Interface edits in a nanobody against a streptococcal DNA alkylation repair enzyme

The target is a DNA alkylation repair enzyme from Streptococcus, possibly a single domain of it. The site spans a largely helical stretch from E63 to Q85 and a C-terminal segment containing L93, L96, V98 and W99.

Target sequence: MSLADLLEELEAAKDLEKAGPMEAYMRNQFPFLGIVAPERNALYKKYFPSAKKAKVIDWAFVETCWEKEPREYQYVAANYLKAMQSYLTESDLPNLSVWS

The starting binder is a 124-residue nanobody: QVQLVESGGGLVQPGGSLRLSCAASGFTVSDYDMAWFRQAPGKEREGVSWLLPFTDLTTYVDSVKDRFTISRHNANNTVYLQMNMLKPEDTAIYYCAAKQFVPGPRRGENPVYWGQGTQVTVSS

Backbone model:
Amino acid sequence: MSLADLLEELEAAKDLEKAGPMEAYMRNQFPFLGIVAPERNALYKKYFPSAKKAKVIDWAFVETCWEKEPREYQYVAANYLKAMQSYLTESDLPNLSVWS
Amino acid sequence: QVQLVESGGGLVQPGGSLRLSCAASGFTVSDYDMAWFRQAPGKEREGVSWLLPFTDLTTYVDSVKDRFTISRHNANNTVYLQMNMLKPEDTAIYYCAAKQFVPGPRRGENPVYWGQGTQVTVSS
Repeated sequence: MSLADLLEELEAAKDLEKAGPMEAYMRNQFPFLGIVAPERNALYKKYFPSAKKAKVIDWAFVETCWEKEPREYQYVAANYLKAMQSYLTESDLPNLSVWS
Repeated sequence: QVQLVESGGGLVQPGGSLRLSCAASGFTVSDYDMAWFRQAPGKEREGVSWLLPFTDLTTYVDSVKDRFTISRHNANNTVYLQMNMLKPEDTAIYYCAAKQFVPGPRRGENPVYWGQGTQVTVSS
């Protein structure tokens, strides 16, 4: 089960009726797919165990999520990094930093 | 609009502890990248600890790992840095920093908001 499959499943679950209220709650600063936390948590449960077996953070996946505008991608990236936190090292800090 | 106010600095003996506070206004701390930086005399400002948005993921430079703990208290919109086992080399002005996560290739262009800093001096 790949992280690319996670993103495809996330995109397929888009719900415009839920997206509107989520966007309004955030003062329309960000677009949303409309995918609520329980649905996202189910995806983490499904895909992250296989990803953890690599014991190396897939920064290309994280960057892909960070490049997408809908907010749920940032939530996915943050939860992925949380699940992988034992594999973070000081050399990864430039990848975490948005402080250039 | 965005404001960060640090407090809790002071003079402490080696081996002692301090807790720094960063009271934030104009945004919700759980939605921003939050960090502590420090600047010692004659040195460049360096990152110390980071708290990523959306989760409780924390990270630290190796020199402070297991001694410092960054945390977030959402009810009062405040970020903390608990500093234990302080050493003279931890002497610095400590700054709270915040940055809204903006996706895409412009993430390095996001404005960084800084507090005024709070002095921590570790000396016998």

Numbering is sequential along each chain and follows no antibody scheme. All structures and effects on binding are computed, not measured. Each variant is compared with the baseline, the best design up to that point, and edits always refer to the binder.

Initially, binder D33, A35, F37, W50, A97, K99 and V112 surround target W99. CDR2 lies along target R71 to L88, while CDR3 reaches target W66 and its neighbors.

The first variant, K99I with P103N and V112T in CDR3, is predicted to diminish binding sharply. In the baseline, binder K99 hydrogen-bonds to the backbone of target V98, K99 and V112 touch target W99, and P103 rests on target E69 and Q74. No reliable pose emerges for the variant, so the cause is unresolved.

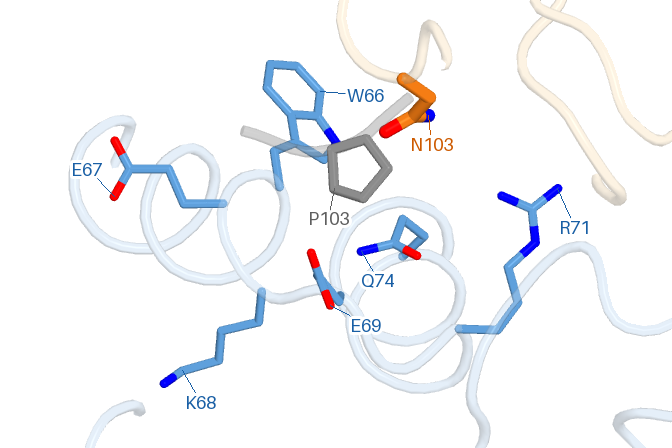
P103N near target W66, E69 and Q74, overlaid on the baseline pose, with the old side chain gray, the new one orange and target residues blue. The close-ups each come from a single predicted structure, whose polar contacts are dashed; the text counts only contacts that most of the models share.

With L57W, F101V and R107L, predicted affinity decreases. Binder L57 in CDR2 normally fits against target L81, K82, Q85 and L88. In CDR3, F101 and R107 both lie on target W66, and R107 forms a salt bridge with target E63. The new pose is uncertain, but tryptophan may crowd its site, valine has less reach, and leucine cannot pair with a charge.

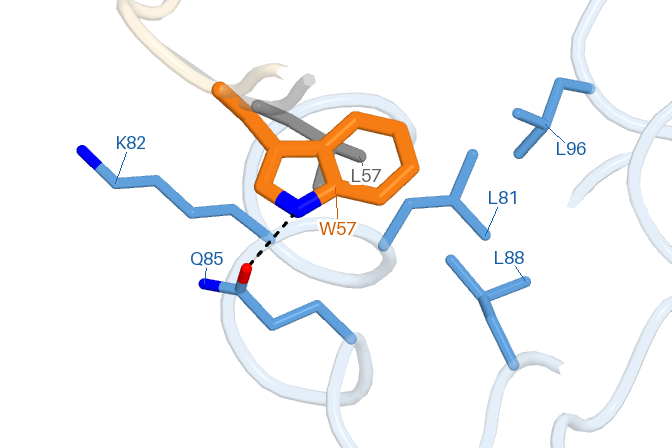
L57W beside target L81, K82, Q85 and L88.

Combining A35D, F54E and R107K leaves predicted affinity essentially unchanged, and the baseline stands. Binder D35 in CDR1 still touches target W99. At CDR2 position 54, glutamate retains target Y75 and A78 but loses R71 and Q74. Binder K107 gives up the salt bridge and lies against target W66 and V98. The contacts do not explain why these losses are tolerated.

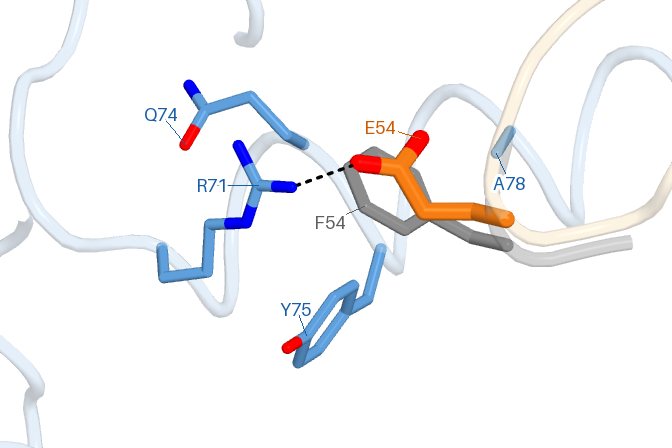
F54E with target R71, Q74, Y75 and A78.

The set F54Q, T55D and F101K underperforms badly in silico. It replaces two aromatic rings with polar side chains and adds a charge where binder T55 meets target A78 and N79. The variant cannot be placed with confidence. Since glutamate was tolerated at 54, the edits at 55 and 101 are the likelier causes.

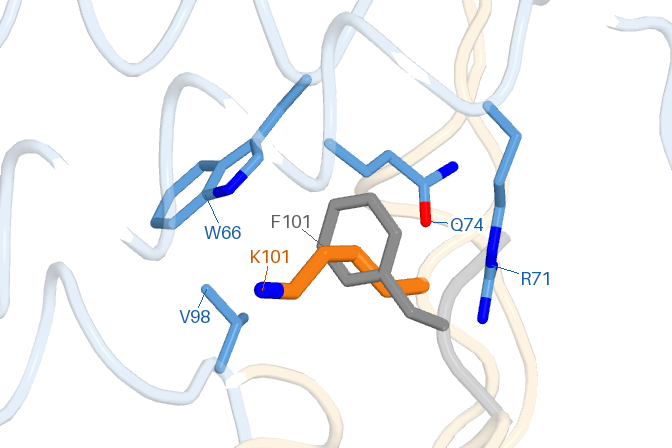
F101K with target W66, R71, Q74 and V98.

F101M, P103V and G104S together are expected to reduce affinity. Binder G104 makes a backbone hydrogen bond with target W66, and a side chain here could disfavor the required loop shape. Methionine also lacks the flat ring that F101 presents to target W66 and Q74. Both explanations are tentative, as no dependable pose is obtained.

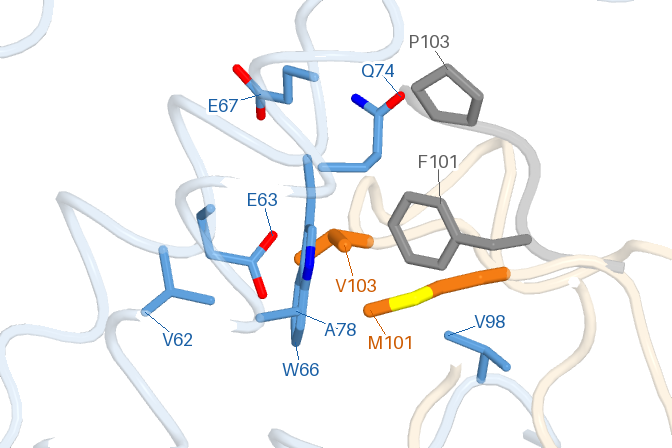
P103V and F101M near target W66 and Q74, overlaid on the baseline pose.

The CDR2 pair P53V and L57G comes out behind in the prediction, again without a well-defined pose. Binder P53 only grazes target A78, though it may shape the loop. Glycine at 57 removes the side chain that covered target L81 and L88, plausibly sacrificing hydrophobic burial.

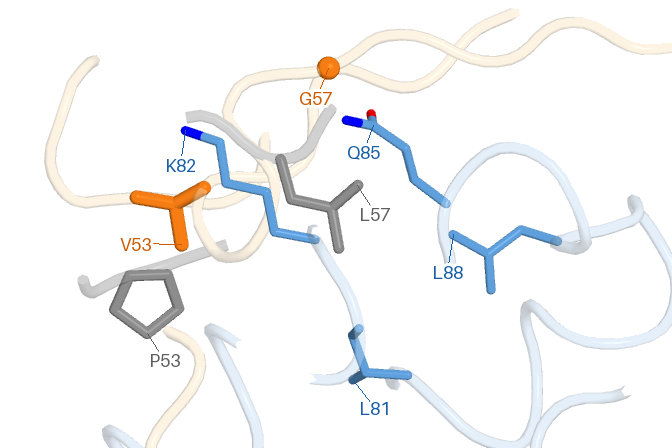
L57G and P53V with target L81, K82, Q85 and L88.

P103G with N110T is predicted to boost binding substantially and becomes the baseline. Binder G103 only brushes the surface the proline occupied, but G104 gains a backbone hydrogen bond with target K68, and P105 settles on target E69. Binder K99 loses its hydrogen bond to target V98. Position 110 makes no lasting contact before or after, suggesting that glycine helps by letting CDR3 fit the target backbone, although the edits are not tested separately.

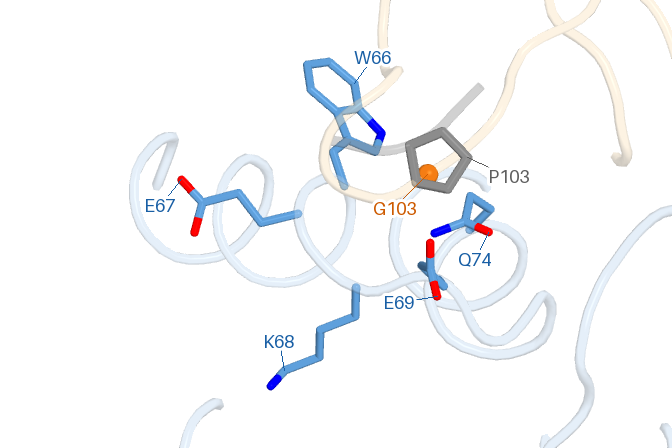
P103G beside target W66, K68, E69 and Q74.

Predicted affinity decreases steeply with F54L, G103D and P105A. Binder D103 sits against target E69, where like charges probably repel, and A105 loses the proline's contact with that glutamate. The backbone bond to target K68 and the salt bridge to target E63 both disappear. Binder L54 reaches target Y75 and A78 but no longer R71 or Q74.

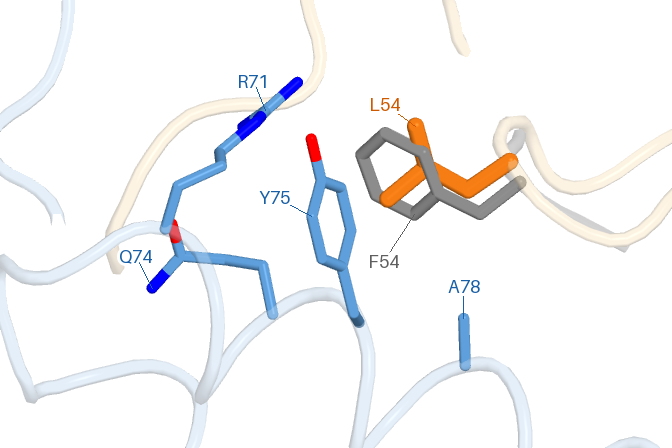
F54L with target R71, Q74, Y75 and A78.

The variant carrying L52R, L57K and R107Q falls far behind in the prediction. Its pose is unreliable, but it puts positive charges where binder leucines met target L96, L81 and L88, with K57 potentially close to target K82. Burying those charges is probably costly, and glutamine at 107 cannot form a salt bridge.

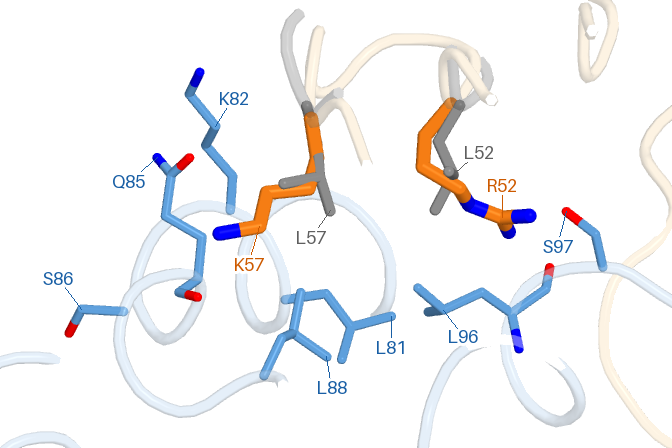
L57K and L52R near target L81, K82, L88 and L96, overlaid on the baseline pose.

T55S, Q100D and F101L are expected to reduce affinity greatly. Binder S55 adds a hydrogen bond to the backbone of target A78, but D100 loses the glutamine's bond to target Q29. Binder L101 gives up the ring's contacts with target W66 and Q74 and a backbone bond to target R71. The salt bridge to target E63 also breaks, pointing to a loosened CDR3.

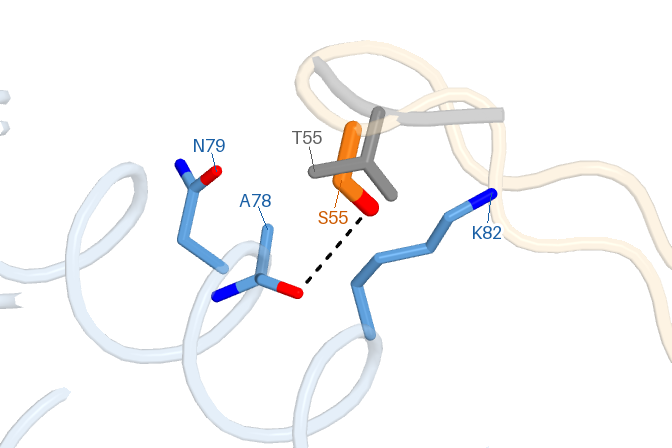
T55S beside target A78, N79 and K82.

A variant with F54L, D56G and R107S underperforms by a wide margin in silico. Binder D56 had held target K82 through a salt bridge and a backbone hydrogen bond, and glycine keeps neither. Binder L57 slips off target L81 and K82, and L54 again covers less of the helix. Binder S107 bonds to the backbone of target V98, apparently too little to offset these losses and its own departure from target E63 and W66.

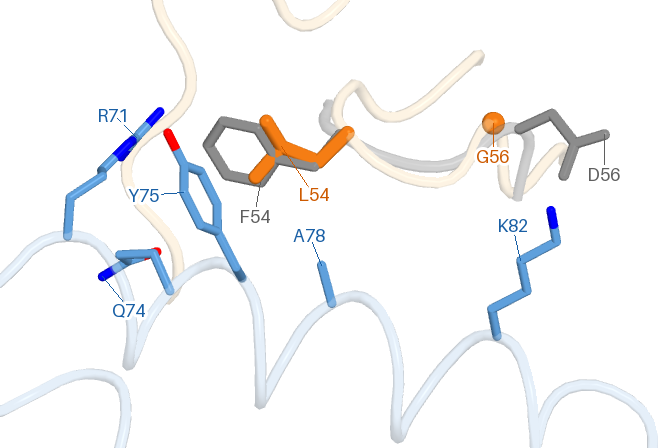
F54L and D56G with target R71, Y75, A78 and K82.

S30G, L52H and V112I come out ahead in the prediction, and all three pass into the baseline. Binder position 30 in CDR1 stays clear of the target, H52 takes over the contact with target L96, and I112 remains against target W99. The larger isoleucine may fill space beside the indole ring, but the unchanged contacts do not identify the source of the gain.

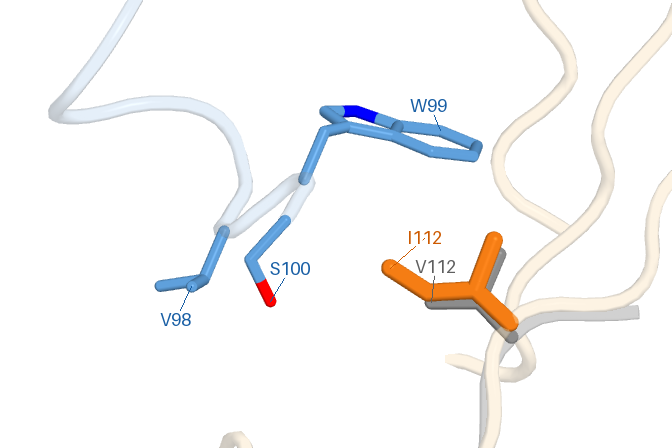
V112I beside target V98, W99 and S100.

Introducing L57I, A97S and I112Y is predicted to diminish binding severely. Binder I57 keeps target L81 and K82 but loses Q85 and L88. Target W99 loses contact with binder positions 33, 35, 37, 97 and 112, while picking up H52. The bulky tyrosine may displace the indole from its pocket, and serine makes the lining more polar.

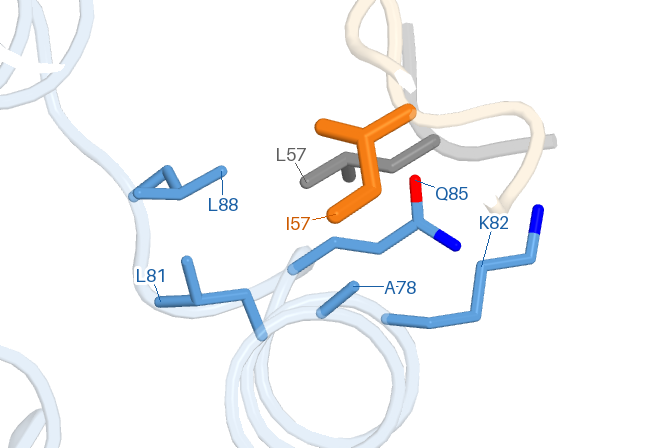
L57I with target L81, K82, Q85 and L88.

With T55S, Q100E and E109K, predicted affinity increases, making this variant the baseline. Binder S55 again hydrogen-bonds to the backbone of target A78. Binder E100 loses the bond to target Q29, and position 109 has no stable contact either way. The serine bond is a plausible contributor, and its earlier appearance in a weaker-ranked variant suggests that Q100D or F101L did the damage there.

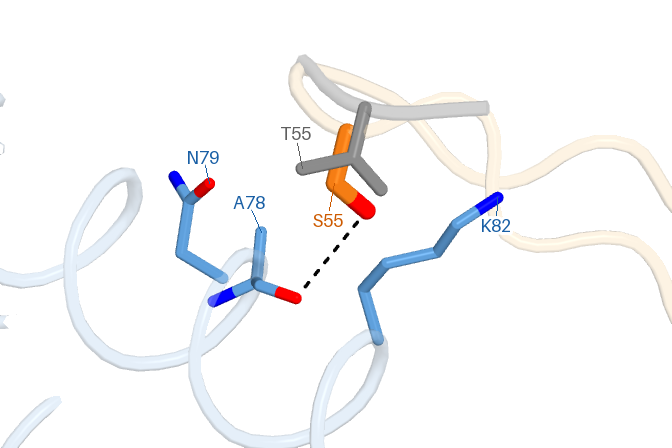
T55S with target A78, N79 and K82.

The combination of S55V, G103P and I112N is expected to reduce affinity. Binder V55 touches target A78, N79 and K82 but has no hydroxyl for the backbone bond. The restored proline contacts target E69 and Q74, while the backbone bonds to target K68 and R71 vanish. Binder N112 still meets target W99, though an amide probably suits that ring less well.

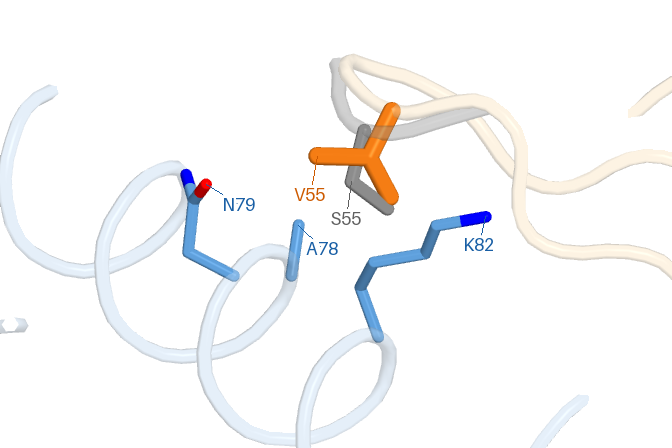
S55V beside target A78, N79 and K82.

S55I, G103P and G108E trail the baseline by a long way in the prediction. Binder I55 likewise cannot bond to target A78, and E108 loses the glycine's faint contact with target V98. With proline at 103, binder G104 again loses target K68, and P105 leaves target E69. The recurrence supports the inference that proline holds CDR3 in a less suitable shape.

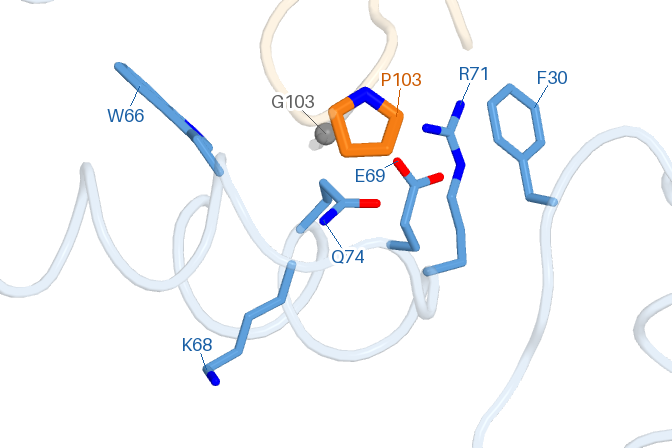
G103P with target F30, W66, K68, E69 and Q74.

D33N, L57G and A97S jointly underperform in silico. Binder N33 gains hydrogen bonds to the backbone of target L96 and V98, and binder D31 pairs with target K82. However, G57 abandons the patch around target L81 and L88, and binder S97 scarcely reaches target W99. The whole pose shifts, and the new polar contacts apparently fail to repay the lost packing.

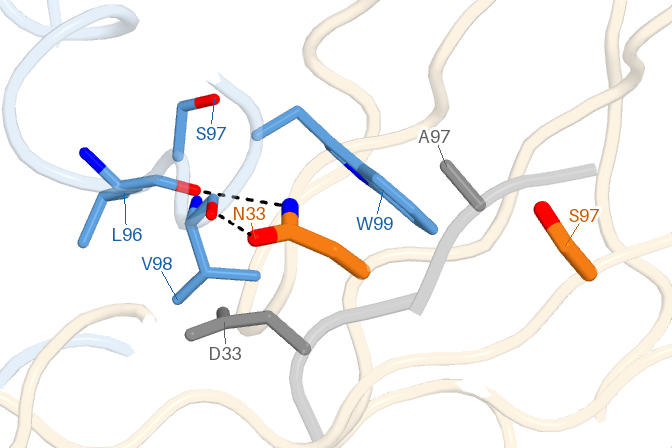
D33N and A97S near target L96, S97, V98 and W99.

The best design overall carries S30G, L52H, T55S, Q100E, P103G, E109K, N110T and V112I. It is predicted to bind far better than the starting nanobody, with a confidently modelled interface.

Final sequence: QVQLVESGGGLVQPGGSLRLSCAASGFTVGDYDMAWFRQAPGKEREGVSWLHPFSDLTTYVDSVKDRFTISRHNANNTVYLQMNMLKPEDTAIYYCAAKEFVGGPRRGKTPIYWGQGTQVTVSS

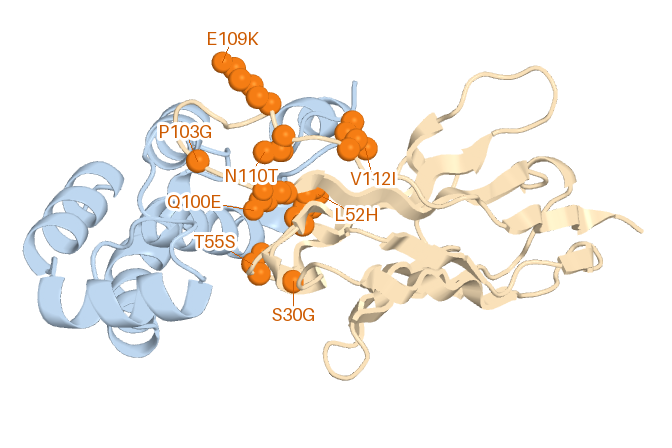
The final complex, with the target pale blue, the binder pale orange and side chains that differ from the start as orange spheres.

Because every variant combines edits, preferences at single positions remain inferences. The predictions favor an intact pocket around target W99, lined by binder D33, A35, F37, W50, A97, K99 and I112. Position 112 appears to want a medium-sized aliphatic side chain, since threonine, asparagine and tyrosine occur only in variants with lower predicted affinity.

In CDR2, the predictions favor leucine at 57 against target L81 and L88, where every replacement accompanies a decline. They also favor serine at 55 for the backbone of target A78, aspartate at 56, and histidine at 52 against target L96. Phenylalanine at 54 covers the helix most fully, although glutamate is tolerated in one combination.

In CDR3, they favor phenylalanine at 101 against target W66 and Q74, followed by glycines at 103 and 104 and proline at 105, an arrangement that allows backbone bonds to target W66 and K68. Position 107 appears to suit a positive charge, with arginine reaching target E63. The changes to avoid are proline or an acid at 103, a nonpolar branched residue at 55, and positive charges at 52 and 57 facing the target's leucines.